Biochemist: The target is propanediol dehydratase from Enterococcus, possibly just one domain of it: MDKPAIIVYAEKLEEGLLNAFLYGIEEESIPYRVERKVYTDAAQTAYEAALASPLNVGIGYYQDTLCLHHKSLKRMEPYQVLAHVSIVPHVILRNFGSNAARIVKNTPLKSLELLEVNQ

The starting minibinder is: QLSKKERLEKLLEKLEQKLIRYFDEILQRKKENGDGSWLDDDFFERYMDYLYEAMEKYVEKHPDKFGGGGFDMDEFMARLRKKLRERKERARQ

The predicted pose of the binder on its target:
Amino acid sequence: MDKPAIIVYAEKLEEGLLNAFLYGIEEESIPYRVERKVYTDAAQTAYEAALASPLNVGIGYYQDTLCLHHKSLKRMEPYQVLAHVSIVPHVILRNFGSNAARIVKNTPLKSLELLEVNQ
Amino acid sequence: QLSKKERLEKLLEKLEQKLIRYFDEILQRKKENGDGSWLDDDFFERYMDYLYEAMEKYVEKHPDKFGGGGFDMDEFMARLRKKLRERKERARQ
């Protein structure tokens, strides 16, 4: 019926930052779809994306924050939260995107901590 | 063979160089995109707050590396701040 896809709600996210984490999803070979939607905060936005996702995984952006969510989680308890999106190195954004795909694949998640990541 | 103090000093140097590299990359990216936000003192202070938080988490998660004493967070961050401010000013030229 619906094609499998991680859903990304990325209203007002700068294109370079968006592409940086989308590359992480692409590296894991999981399909995604980007839409310009937003709700009241990043966690809600990601949750709505997860509900819309045939793969049950959503990413939402709001006010310099990205959230990674899953349909089965409580709305206010996203899987991961990445703050300071505009100032983090691209390797962290790439890991964030990779983690969305890794939830689908049930493989270990990569670190989002600035001093723990490999370059 | 390195002493405990020497191992800590080497670790701090590696962390400092990593943080400087990330700062340079962010500045370069913003300059190339015509994004002048890096000129704002508010940007610099927000970036330093982010780095401070990152260091706090790292120290907390690695007591085997920092728990023997000798690490001075304020001194490390003050030195880093000075180096990053100098790099920001050179990039302005």

Structural biologist: Every structure and effect discussed here is computed rather than measured, with each effect resting on how a model rates the predicted interface.

Biochemist: What does Y58R do in the binder's second helix?

Structural biologist: It is predicted to be harmful, so the starting design remains the current lead. Tyr58 lies against the target's Leu115 and Glu116. Arginine keeps both contacts, adding a salt bridge to Glu116 and a hydrogen bond to the Leu115 backbone. I infer that these polar gains do not replace a broad nonpolar surface beside the leucine.

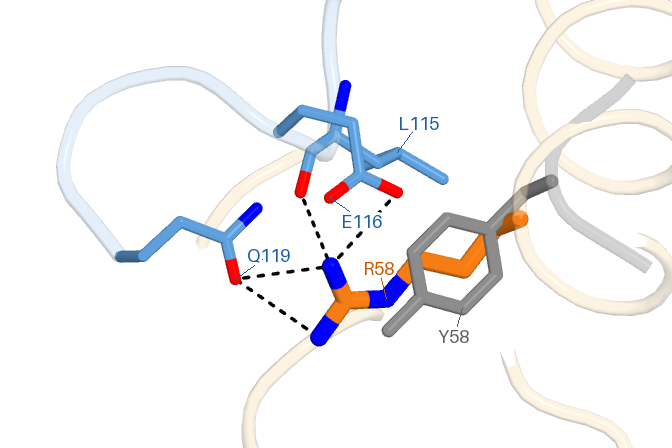
Y58R near target Leu115, Glu116 and Gln119, with the old side chain gray, the new one orange and target residues blue. In every panel, a dashed line is a polar contact in that particular model; only those that persist from model to model count as bonds in the text.

Biochemist: And I26K in the first helix, with Y50W in the second?

Structural biologist: Predicted affinity holds about steady, and neither is kept. Lys26 gives up isoleucine's contact with target Ile87 but hydrogen-bonds to His90 and the backbone of Ser86 and Val88. Trp50 retains tyrosine's target partners, His84, Ile87, Val88 and Leu114, and adds Pro89. Binder Arg21 and Arg29 lose hydrogen bonds, so gains and losses may cancel.

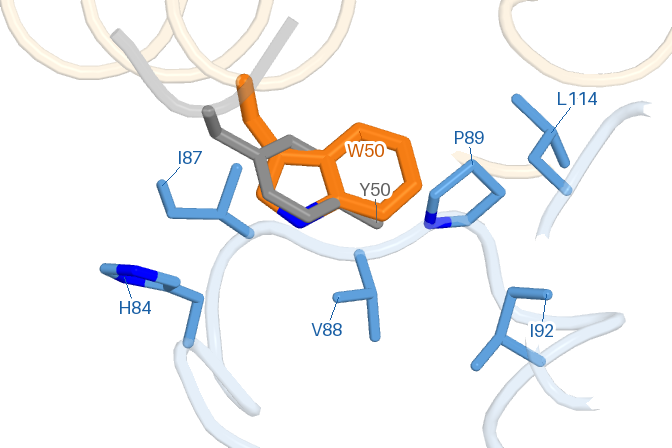
Y50W among target His84, Ile87, Val88, Pro89, Ile92 and Leu114.

Biochemist: What about L19E with R46L?

Structural biologist: The pair is predicted to be harmless, but no improvement, so the current lead stays. In the first helix, Glu19 still meets target Leu114 and Leu115, although it brings a charge to nonpolar neighbors. In the second, position 46 trades a salt bridge with target Asp64 for contact with Ile87. One substitution could be masking the other.

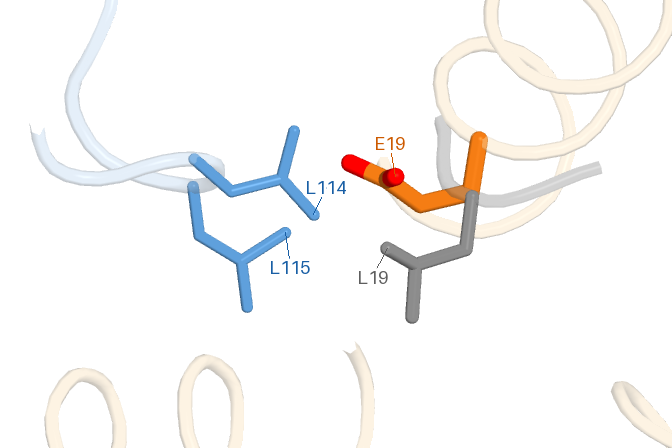
L19E beside target Leu114 and Leu115.

Biochemist: How does Y58L fare?

Structural biologist: By the model, it is about as likely to bind, and it is set aside. Leucine keeps tyrosine's contacts with target Leu115 and Glu116 and reaches Val117, while binder His62 loses its hydrogen bond to Glu116. Given the arginine result, position 58 seems to favor nonpolar bulk without requiring a ring.

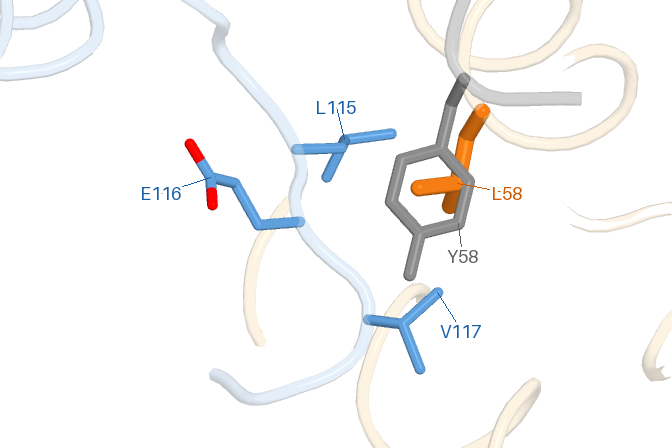
Y58L with target Leu115, Glu116 and Val117.

Biochemist: What comes of K30R and K57L, one in each helix?

Structural biologist: Predicted affinity hardly moves, and both are dropped. Lys30 only grazes target Ser86, and arginine finds no lasting partner. Leu57 rests more fully against target Glu113 than lysine does, but cannot complement its charge. Both original contacts are marginal, which may explain the small effect.

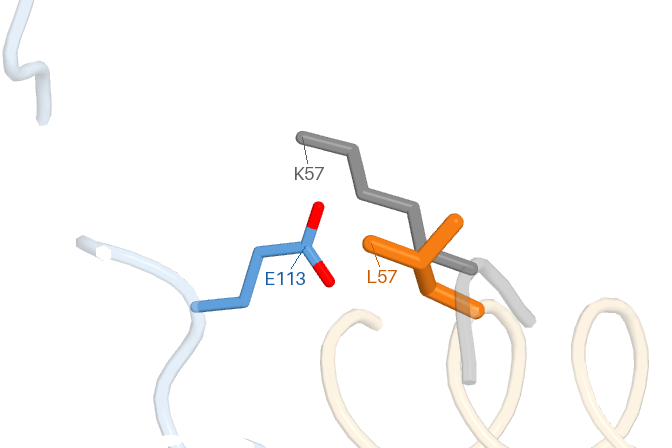
K57L next to target Glu113.

Biochemist: And R21E together with G67D?

Structural biologist: They are predicted to be harmless, and the current lead is unchanged. Arg21, in the first helix, touches and hydrogen-bonds to target Gln119, and glutamate loses both interactions. Position 67, in a binder loop, stays clear of the target either way. The bond to Gln119, at the end of the target chain, looks dispensable.

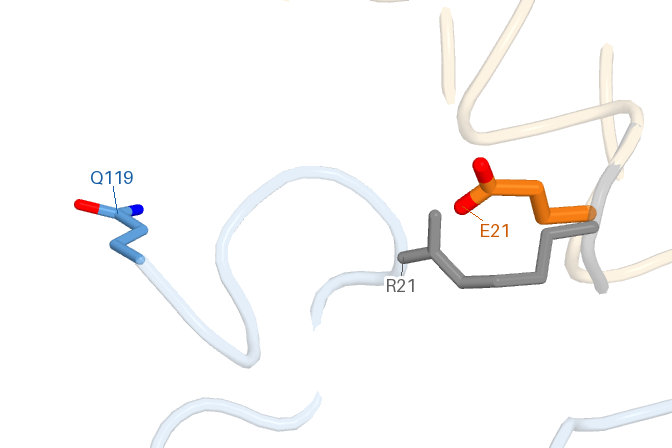
R21E near target Gln119.

Biochemist: What does L15V do in the first helix?

Structural biologist: It leaves predicted affinity about level and is not adopted. Valine, though smaller, contacts target Leu115 more consistently than leucine does. However, binder Met55 loses its own contact with Leu115, so the nonpolar cover may simply be redistributed.

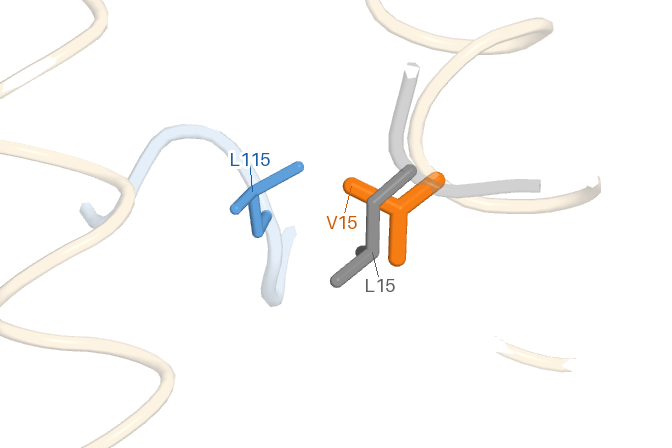
L15V beside target Leu115.

Biochemist: Suppose R21E is paired with Q17R?

Structural biologist: The model finds this design no more or less likely to bind, so neither is retained. Position 17, also in the first helix, has no stable target partner as glutamine or arginine. Glu21 again lets go of target Gln119, further evidence that this contact matters little.

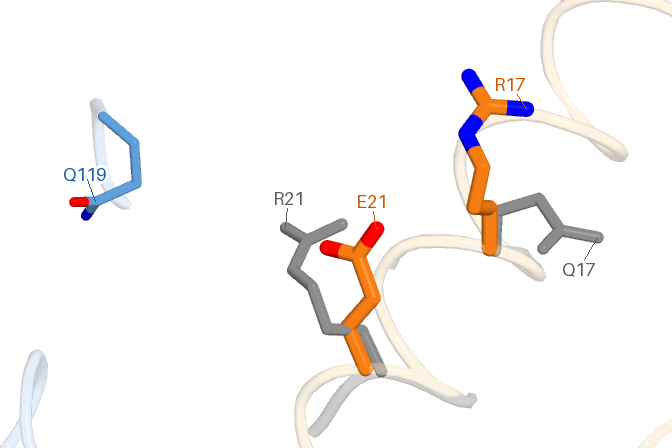
R21E and Q17R, with target Gln119.

Biochemist: What about R46L alone?

Structural biologist: Predicted affinity rises, and this becomes the current lead. The salt bridge to target Asp64 disappears and Leu46 makes no persistent target contact, so local contacts do not explain the gain. In the first helix, binder Arg29 now reaches target Leu17 and binder Asn33 hydrogen-bonds to Glu14, perhaps reflecting a slightly different seating. The result also suggests that L19E offset this benefit earlier.

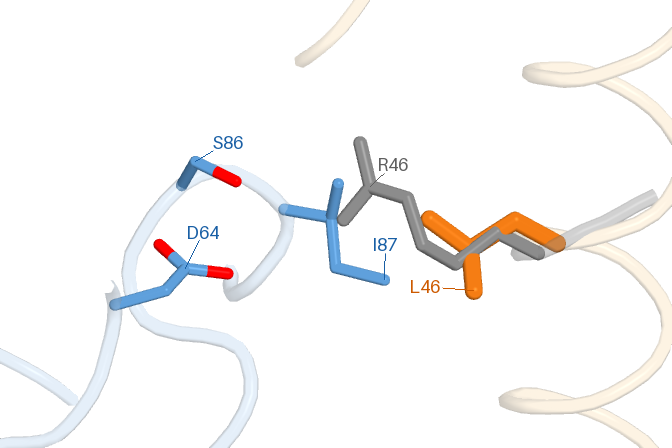
R46L near target Asp64, Ser86 and Ile87.

Biochemist: Building on that, what does A54Y do in the second helix?

Structural biologist: It is predicted to be very harmful and is discarded. Ala54 sits against target Leu114. Tyrosine touches Leu114 and Leu115 and hydrogen-bonds to their backbone and to Glu113. But binder Met55 loses Leu115, Lys57 loses a salt bridge to Glu113, and Arg29 loses Leu17. The ring probably crowds a close fit, disturbing its neighbors despite making more bonds itself.

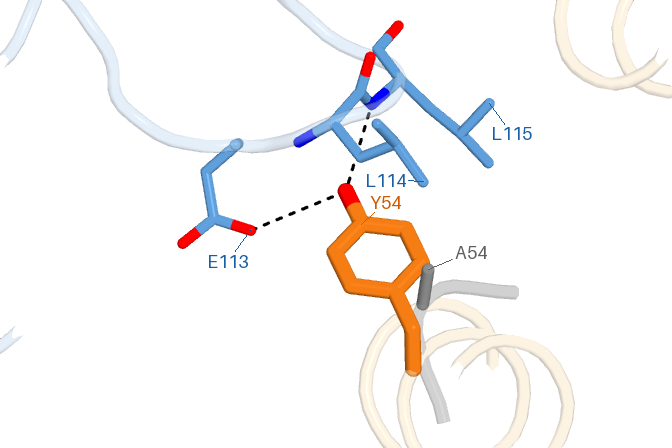
A54Y with target Glu113, Leu114 and Leu115.

Biochemist: And R21T?

Structural biologist: The prediction is essentially unchanged, as is the current lead. Arg21 by now only brushes target Gln119, and the shorter threonine makes no regular contact. As with glutamate, there appears to be little to lose here.

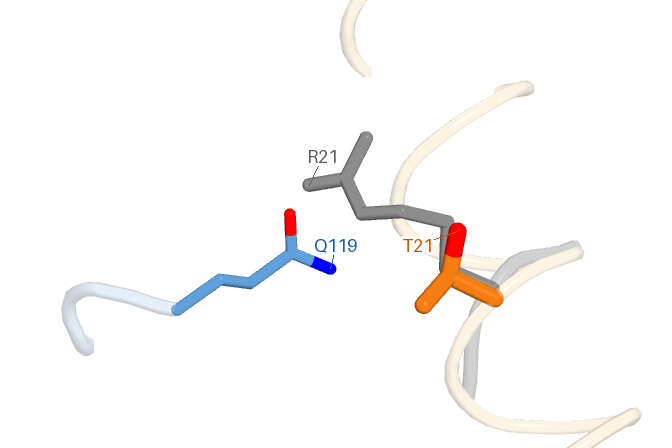
R21T near target Gln119.

Biochemist: What happens with Y47F and L51A, both in the second helix?

Structural biologist: This design is more likely to bind, by the model, and takes over as the current lead. Both positions actually touch the target less: Phe47 only skims Ile87, which tyrosine rests against, and Ala51 loses leucine's faint contact with Leu114. Meanwhile binder Tyr22 gains a hydrogen bond to the Leu114 backbone, Ile26 reaches Pro89, and Leu46 reaches His84. Trimming may let the helices settle better, but neither substitution can be credited separately.

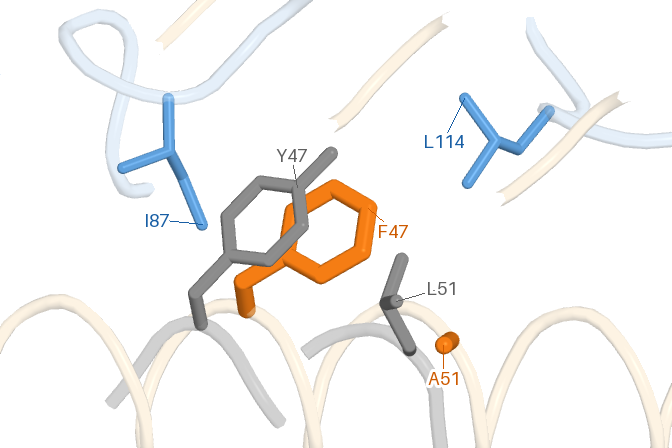
Y47F and L51A with target Ile87 and Leu114.

Biochemist: How about K14R with F43K?

Structural biologist: Together they are predicted to be harmless, without a gain, and are left behind. Position 14, in the first helix, remains away from the target. In the second, Lys43 swaps phenylalanine's contact with target Ile87 for a salt bridge to Asp64 and a hydrogen bond to Ser86. Binder Leu46 also loses Ile87, so polar gains may just balance nonpolar losses.

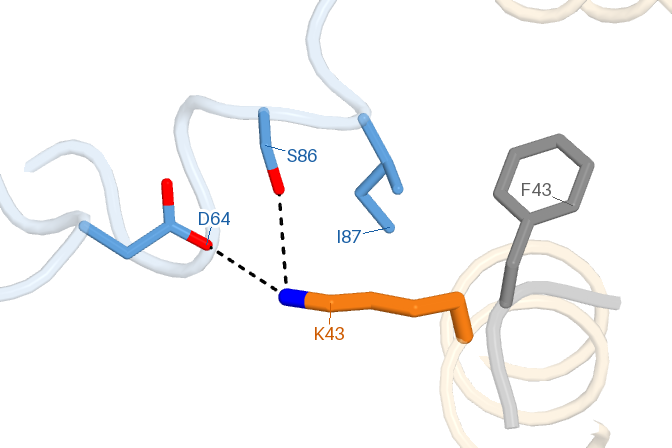
F43K near target Asp64, Ser86 and Ile87.

Biochemist: And K14R with L19I?

Structural biologist: Predicted affinity is much the same, so the current lead stands. Arg14 again has no target partner. Ile19 keeps target Leu115 but loses Leu114, and binder Tyr22 loses its hydrogen bond to the Leu114 backbone. The differently branched side chain appears to cover this patch adequately.

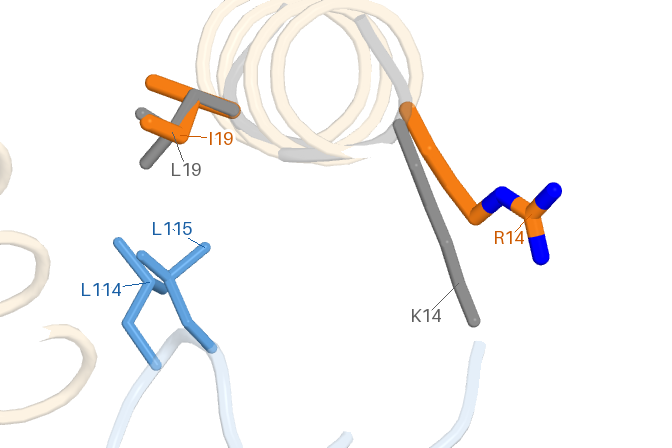
L19I and K14R, with target Leu114 and Leu115.

Biochemist: What do E25Y and I26V do in the first helix?

Structural biologist: Predicted affinity falls sharply, and both are rejected. In the current lead, Glu25 lies against target Pro89 and hydrogen-bonds to the His90 backbone, whereas tyrosine only grazes those residues. The shorter Val26 keeps Ile87 but loses Pro89. Binder Tyr22 and Arg29 also lose contacts with Val91 and His90, respectively. The hold on this target segment seems to loosen, though either substitution could be responsible.

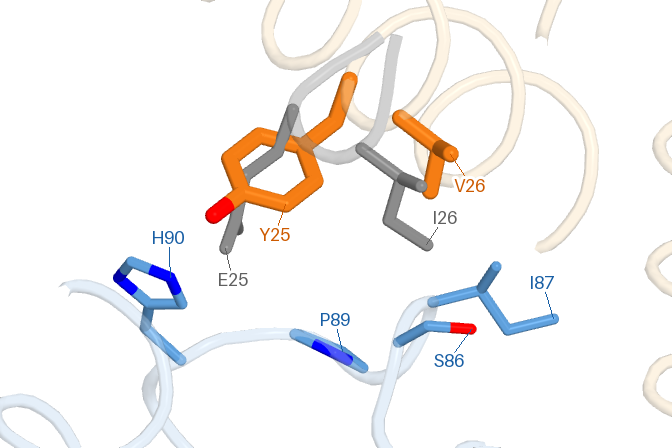
E25Y and I26V with target Ser86, Ile87, Pro89 and His90.

Biochemist: What about R29I with K61L?

Structural biologist: This design is far less likely to bind, by the model, and is not carried forward. Arg29 touches target Leu17 and His90 and hydrogen-bonds to His90 and the backbone of Ser86 and Val88. Isoleucine, with no side-chain donors, retains only contact with His90, and binder Glu25 loses its hold too. In the second helix, Leu61 meets target Glu116, which lysine just brushes, while binder Lys57 loses its salt bridge. I suspect the lost arginine network, but the pair does not isolate it.

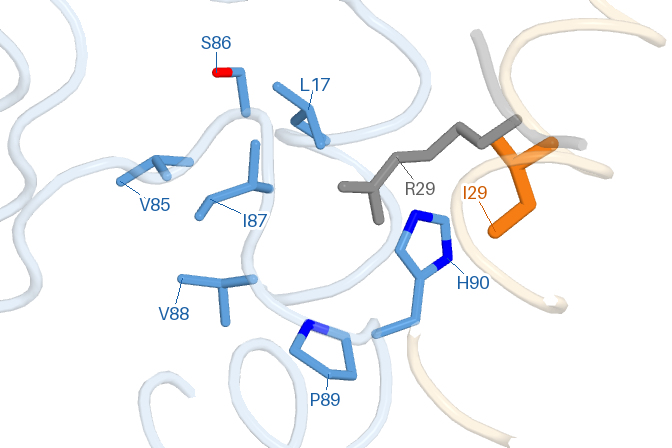
R29I with target Leu17 and the stretch from Val85 to His90.

Biochemist: And E25K alone?

Structural biologist: It is predicted to be strongly harmful, so glutamate stays. Lysine abandons target Pro89 and His90 for a fleeting contact with Gln119. Binder Tyr22, Ile26 and Arg29 lose Val91, Pro89 and Leu17, respectively. Glutamate can accept a hydrogen bond from a backbone NH, which lysine cannot do and tyrosine fails to reproduce, so that anchor plausibly steadies the surrounding contacts.

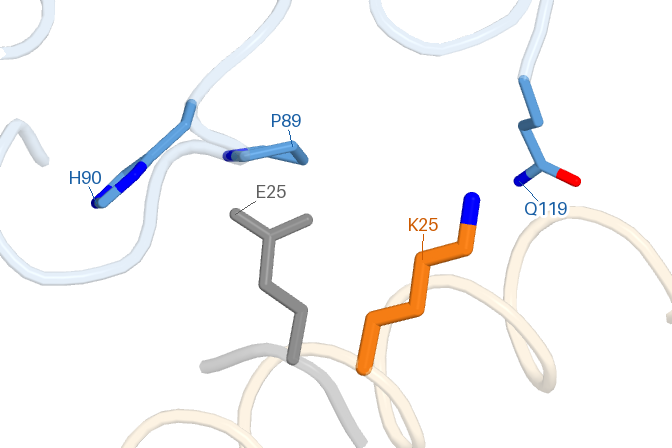
E25K with target Pro89, His90 and Gln119.

Biochemist: Which design is best overall?

Structural biologist: The one carrying R46L, Y47F and L51A. It has a confidently modelled interface and is predicted to be far more likely to bind than the starting design: QLSKKERLEKLLEKLEQKLIRYFDEILQRKKENGDGSWLDDDFFELFMDYAYEAMEKYVEKHPDKFGGGGFDMDEFMARLRKKLRERKERARQ

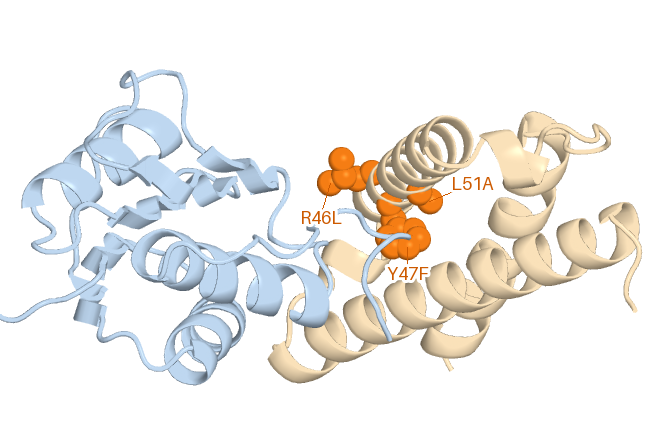
The whole final complex, with the target pale blue, the binder pale orange and side chains that differ from the start as orange spheres.

Biochemist: So what does this target want from a binder?

Structural biologist: The predictions favor two helices covering two largely nonpolar target stretches, His84 to Val91 and Glu113 to Val117. On the first, binder Ile26, Phe43 and Leu46 supply nonpolar contacts, while an acidic Glu25 and, probably, the long hydrogen-bond donor Arg29 anchor the target backbone, with Asn33 reaching Glu14 nearby. The aromatic binder residues Tyr22 and Tyr50 span both stretches.

Around target Leu114 and Leu115, the predictions favor nonpolar side chains at binder positions 15, 19, 55 and 58, and a small one at 54. Binder Lys18, Lys57 and His62 add polar contacts at the edge, though their individual value is uncertain. Leucine is preferred to arginine at 46, and Phe47 with Ala51 is favored as a pair, while positions 14, 17, 21 and 67 tolerate the substitutions tried.

The predictions argue against a bulky ring at 54, arginine at 58, lysine at 25, and the pairs E25Y with I26V and R29I with K61L. Extra hydrogen bonds or salt bridges do not by themselves raise predicted affinity here, and preserving the fit of neighboring residues seems to matter more.